Designing a minibinder against an anti-sigma factor antagonist

Our target is an anti-sigma factor antagonist from Cyanobacteriota.

Target sequence: MPGFDKVSPLRIDREIGQHCQIFRLSGIFDVFSVPTFCRVLEKSVEENPRNSILDFTDVDLIDSSSFGVLVDLCKKIQKNGGTLQIVGSPRVARVIQCLRLEQFLSLQPSVDAALRNLEKS

Starting binder: SEEERRVKEFIGRYVASVVKRMMDKGIKLEDVSDKLIDLIVDAAILFLMVEFGNEEHFRDPKVREKIRERVKEDLARYFEEEERRRRQ

Modelled complex:
Amino acid sequence: MPGFDKVSPLRIDREIGQHCQIFRLSGIFDVFSVPTFCRVLEKSVEENPRNSILDFTDVDLIDSSSFGVLVDLCKKIQKNGGTLQIVGSPRVARVIQCLRLEQFLSLQPSVDAALRNLEKS
Amino acid sequence: SEEERRVKEFIGRYVASVVKRMMDKGIKLEDVSDKLIDLIVDAAILFLMVEFGNEEHFRDPKVREKIRERVKEDLARYFEEEERRRRQ
Repeated sequence: MPGFDKVSPLRIDREIGQHCQIFRLSGIFDVFSVPTFCRVLEKSVEENPRNSILDFTDVDLIDSSSFGVLVDLCKKIQKNGGTLQIVGSPRVARVIQCLRLEQFLSLQPSVDAALRNLEKS
Repeated sequence: SEEERRVKEFIGRYVASVVKRMMDKGIKLEDVSDKLIDLIVDAAILFLMVEFGNEEHFRDPKVREKIRERVKEDLARYFEEEERRRRQ
């Protein structure tokens, strides 16, 4: 039976690494979470614009409006010479596929994979 | 059918989460616009496609209309239930 094991508001934890910042997200990322996401990430990206990793492993749901925000953020970061990578789950990958967004978003299988990808100069 | 029951349950769980988050922000049922309802419906349909597959079915406008009516019903019900819960 499909269903939500947990239905929690979006939470975002920021971790600053050596060459990037990592945002660990959990809960529901939908139209009602977008203002919180934008407040946290836009400020953080402006302060450290190079490389960001969004870890969606514990995100239960993400909708099309939230992905629109991610695409816009990715374009902004790339314009300033940085990168945005998303660490996803099979569920998040299915959402990206349903929305036909594979071309616009770099989906990585793990934080370690995303970090290795940054080491490529 | 069993799948219809599971779909209704899924929609209900999502809408219940939406109601809690709207009430946390002070939004009342009377403040919920048709535009906001359609955003909730769009999200619910996407999640149903991911959970149940059958993308052609969930993209059918007639199915969308049925889901929209279910979302409206669930919004009204869960606003009432959550308001009662918070008063205890």

Everything we say about binding here comes from computed structures and outcomes, not from measurements.

We compare each design with the best so far, the reference, which at first is the starting binder. When we introduce E to L at position 9, Y to L at 14 and L to D at 39, predicted binding is greatly weakened. The binder's Y14 had packed against target F4 and L61 and hydrogen-bonded to target D30, while E9 and L39 made little or no contact. Now there is no reliable pose. Losing the ring is a plausible cause, but we cannot separate the three changes, and we keep none.

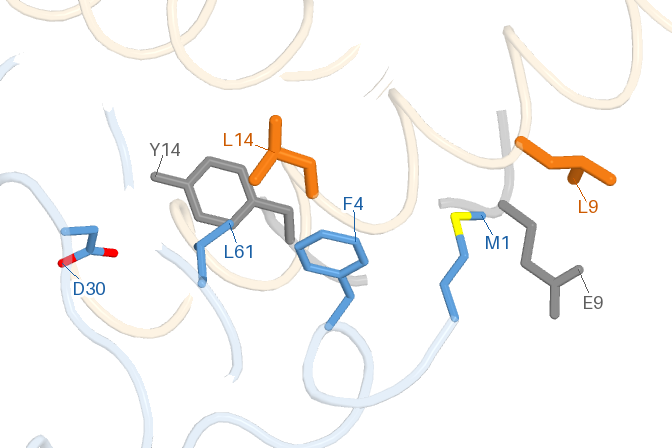
Y to L at 14 and E to L at 9 near target M1, F4, D30 and L61, with old side chains gray, new ones orange and target residues blue. These views use one predicted model apiece and draw its polar contacts as dashes; the discussion ignores those that don't recur across predictions.

After R to K at position 5, the binder is expected to match the reference in affinity. Both side chains are positive, and neither makes steady contact with the target. The reference stands.

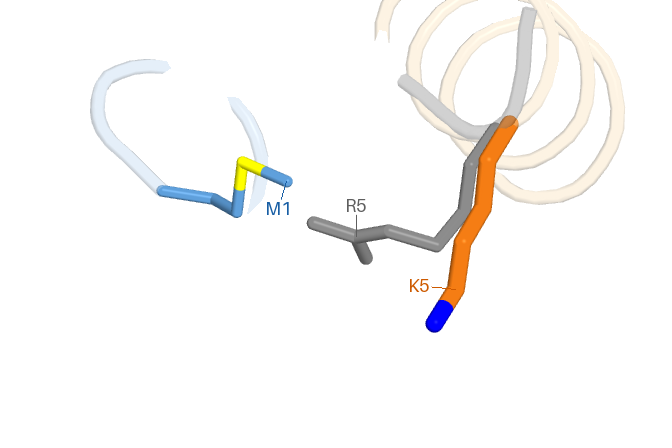
R to K at 5, with target M1.

For the binder in complex with the target, V to Q at position 50 is predicted to reduce affinity sharply. The valine, on the second helix, lay against target R94 and V95, and with glutamine no dependable pose emerges. A polar amide probably suits this greasy patch poorly, so we leave it behind.

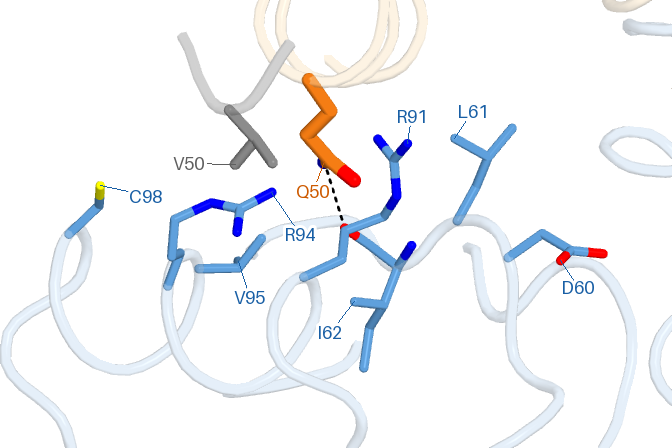
V to Q at 50, with target R91, R94, V95 and C98 among the surrounding residues.

Upon changing V to L at position 50, the complex is predicted to form more readily. Leucine meets the same target residues, R94 and V95, and may fill the space better while staying nonpolar. Contacts also shift elsewhere: binder K25 and I27 reach target F32 as L36 leaves it, and binder Y14 loses its hydrogen bond. This becomes the reference.

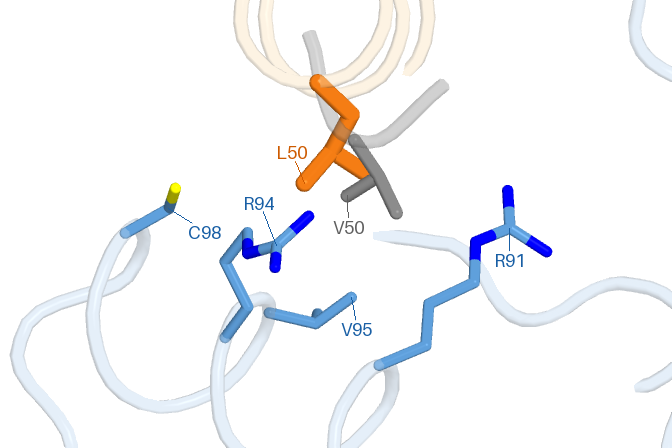
V to L at 50, beside target R91, R94, V95 and C98.

With A to T at position 43, modelled binding is roughly maintained. Threonine keeps alanine's contact with target D63 and adds hydrogen bonding to target S64. But binder L46 loses target D63 and binder F47 loses target I62, so gains and losses may cancel. We keep alanine.

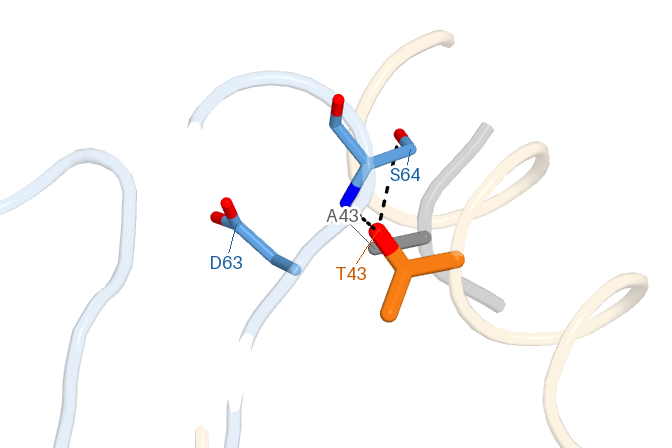
A to T at 43, next to target D63 and S64.

Following S to Y at position 17 and V to E at 18, the predicted complex is far less stable. On the binder's first helix, S17 had touched target F4, and V18 target F32. The new design has no credible pose. Tyrosine could crowd the interface, or glutamate could bury a charge against an aromatic ring. We drop both.

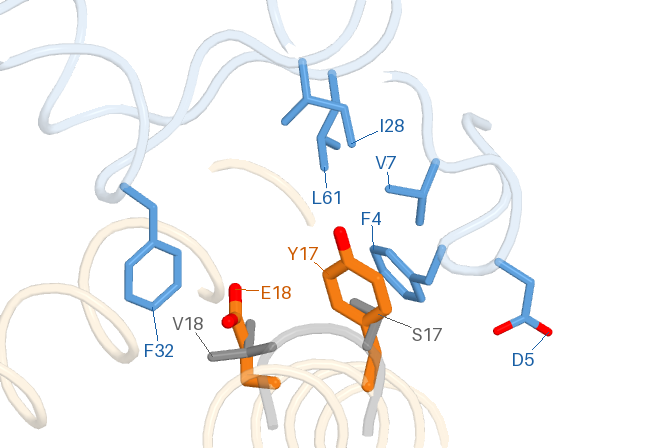
S to Y at 17 and V to E at 18, near target F4, V7, I28 and F32.

When I to F at position 40 enters the reference, predicted binding improves. Isoleucine had no steady contact, whereas phenylalanine rests on target V31 and F32. The longer aromatic side chain seems to bridge a gap to this hydrophobic patch. Binder R21 also gains contact with the patch, though I27 and L36 lose theirs. We carry F40 forward.

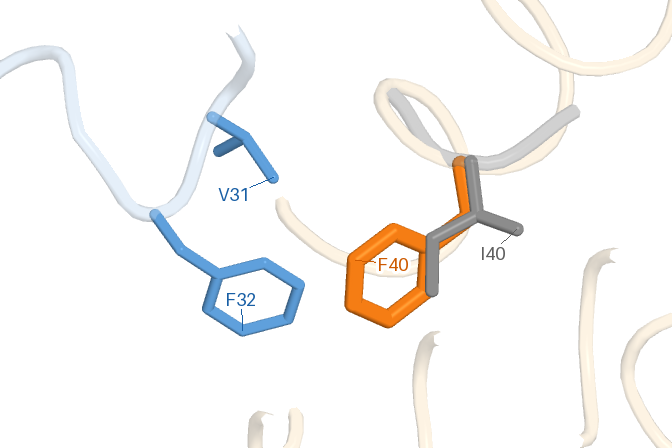
I to F at 40, facing target V31 and F32.

After M to A at position 22, expected affinity is on a par with the reference. Alanine still touches target F32, which suggests that methionine's length adds little. The reference stays as it is.

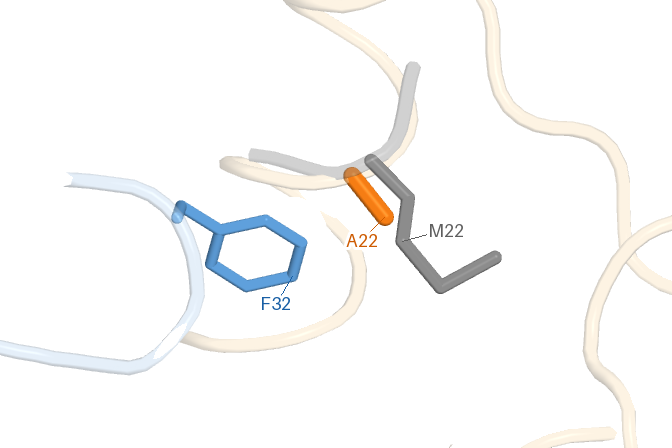
M to A at 22, beside target F32.

In the modelled complex, M to F at position 49 is an affinity-reducing change. Methionine sat against target C98, but phenylalanine gives that up and only grazes target R94. Binder R59 also loses its packing on target R100. A rigid ring perhaps cannot settle where a flexible chain can, so methionine stays.

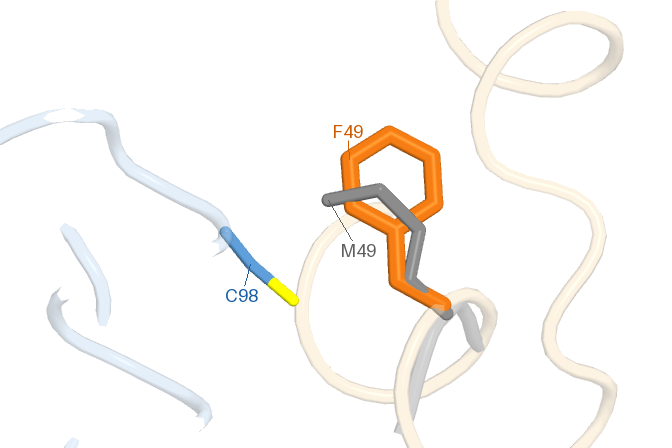
M to F at 49, with target C98.

Upon changing Y to F at position 14, F to L at 47 and E to F at 51, the complex is predicted to form much less readily. Binder F47 had nestled among target F4, L61, I62 and D63, while Y14 touched target F4 and E51 just brushed target M1. No trustworthy pose remains. Shrinking the well-connected F47 is a natural suspect, but it is never tested alone. We discard all three.

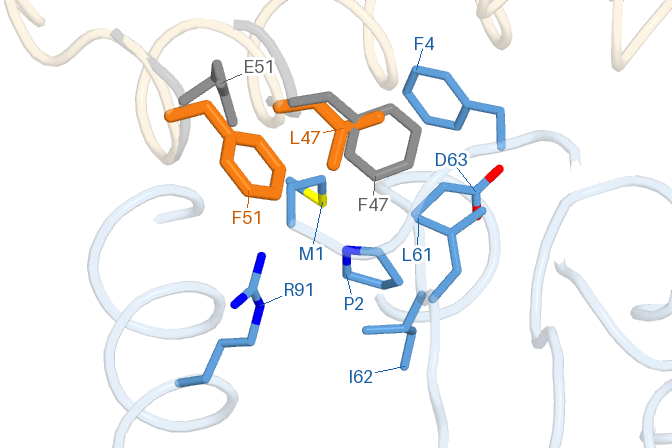
F to L at 47 and E to F at 51, laid onto the earlier design's pose near target M1, P2, F4, L61, I62, D63 and R91.

With M to S at position 22 applied, binding is predicted to hold about level. Like methionine and alanine, serine contacts target F32, so this position appears to tolerate even a small polar group. We retain the reference.

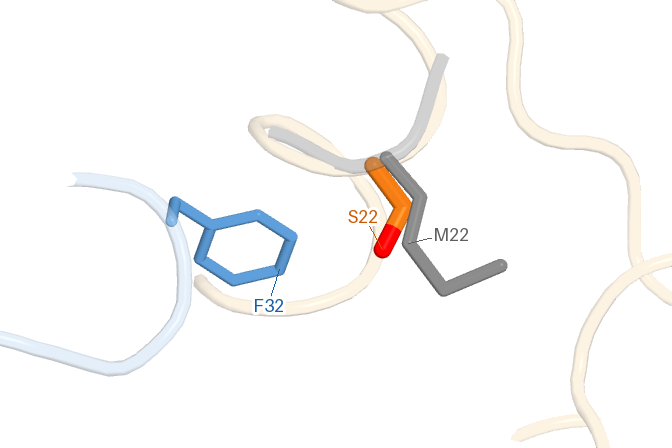
M to S at 22, beside target F32.

Following M to P at position 22 and E to T at 55, the computed complex is much less stable. Binder M22 had touched target F32, and binder E55 had formed a salt bridge with target R94. Now the binder finds no convincing pose. Proline may disrupt the first helix, and threonine cannot supply the bridge's negative charge. Either could matter, and we keep neither.

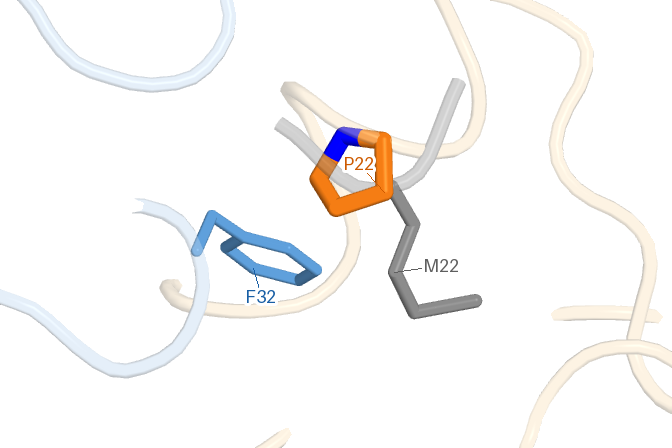
M to P at 22, with target F32.

When we introduce M to A at position 22 together with D to N at 24, predicted binding is improved. Alanine again touches target F32, and position 24 has no steady contact before or after. Elsewhere, binder I27 and L36 regain the target's V31 and F32 patch, and binder R13 reaches target M1. Alanine alone was neutral, which points to N24 or the combination, though the contacts at these two positions do not explain the gain. Both changes join the reference.

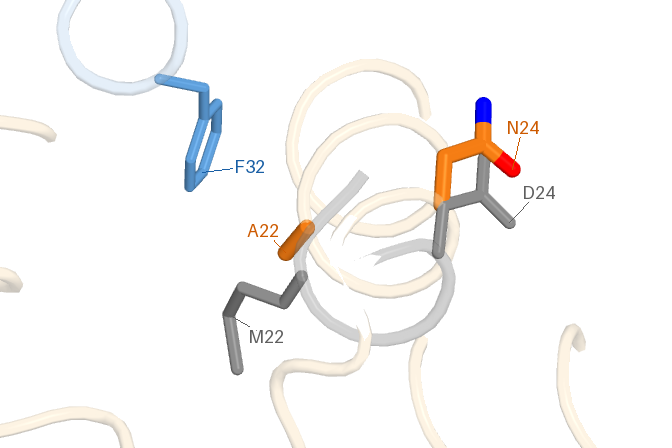
M to A at 22 and D to N at 24, with target F32.

After K to L at position 25, D to E at 34 and L to K at 39, the binder shows a predicted gain in affinity. L25 keeps lysine's contact with target F32, without the charge. K39 leans on target V31, which leucine only skimmed, presumably using its hydrocarbon stem. Position 34 remains out of steady contact, and binder A43 and L46 lose contact with target S64. We cannot credit any single change, and all three go forward.

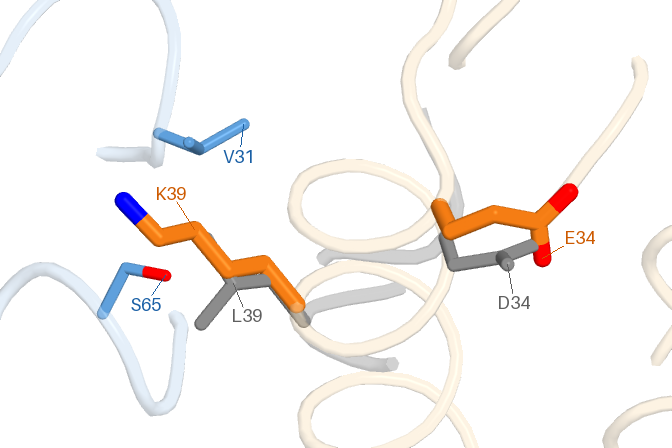
L to K at 39 and D to E at 34, with target V31 and S65.

For the bound binder, I to F at position 27 is predicted to be affinity-neutral. Either side chain in this loop meets target F32, and the larger ring brings no new partner. Isoleucine stays.

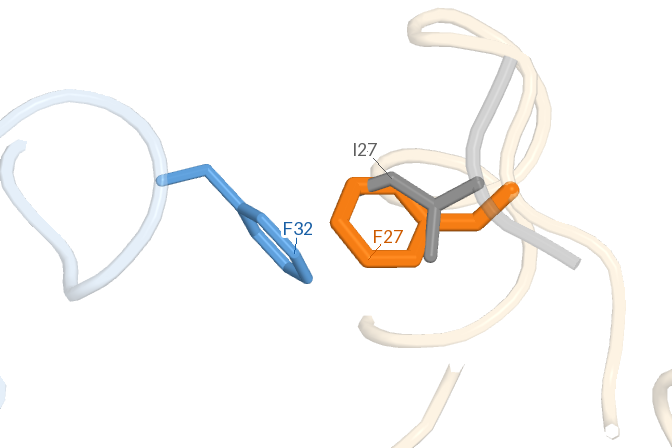
I to F at 27, beside target F32.

Upon changing K to A at position 39, F to I at 40 and L to E at 50, the complex is expected to form far less readily. A39 hardly reaches target V31, and I40 loses the ring's hold on target V31 and F32. E50 leaves target R94 and V95 for a salt bridge with target R91. That bridge apparently cannot repay the lost packing, although the blame cannot be divided among the changes. We keep the reference.

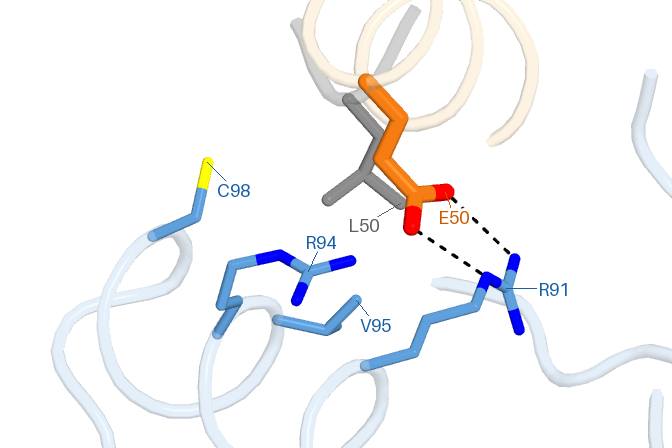
L to E at 50, near target R91, R94, V95 and C98.

The best design overall therefore carries A22, N24, L25, E34, K39, F40 and L50. It is predicted to bind far better than the starting binder, with a confidently modelled interface.

Final binder: SEEERRVKEFIGRYVASVVKRAMNLGIKLEDVSEKLIDKFVDAAILFLMLEFGNEEHFRDPKVREKIRERVKEDLARYFEEEERRRRQ

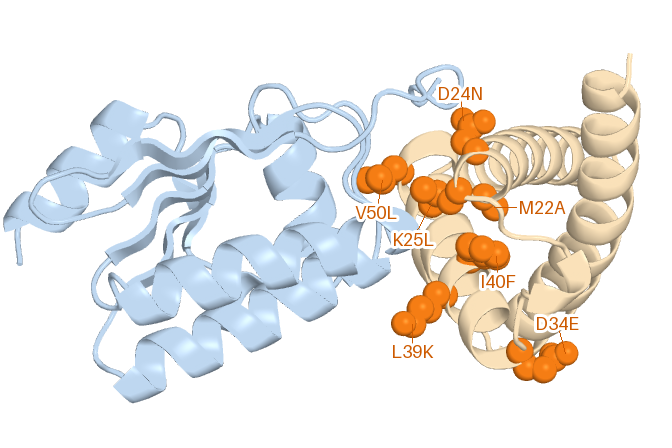
The final complex, with the target pale blue, the binder pale orange and side chains that differ from the start as orange spheres.

So what does this target want? The predictions favor nonpolar packing in three areas. Target V31 and F32 take an aromatic ring from binder position 40, supported by V18, L25, I27, L36 and K39. Target R94 and V95 prefer leucine to valine at binder position 50, with L46 and a flexible M49 nearby. Target F4 is covered by the binder's aromatic F10, Y14 and F47, the last also reaching target L61, I62 and D63. Salt bridges join binder R21 to target D30 and binder E55 to target R94, though neither is tested alone.

The predictions leave latitude at binder positions 5, 22, 27 and 43, and argue against glutamine at 50 and phenylalanine at 49. More tentatively, since these changes came in groups, they discourage losing the rings at 14 and 47, bulk at 17, proline at 22, and negative charge at 18, 39 or 50.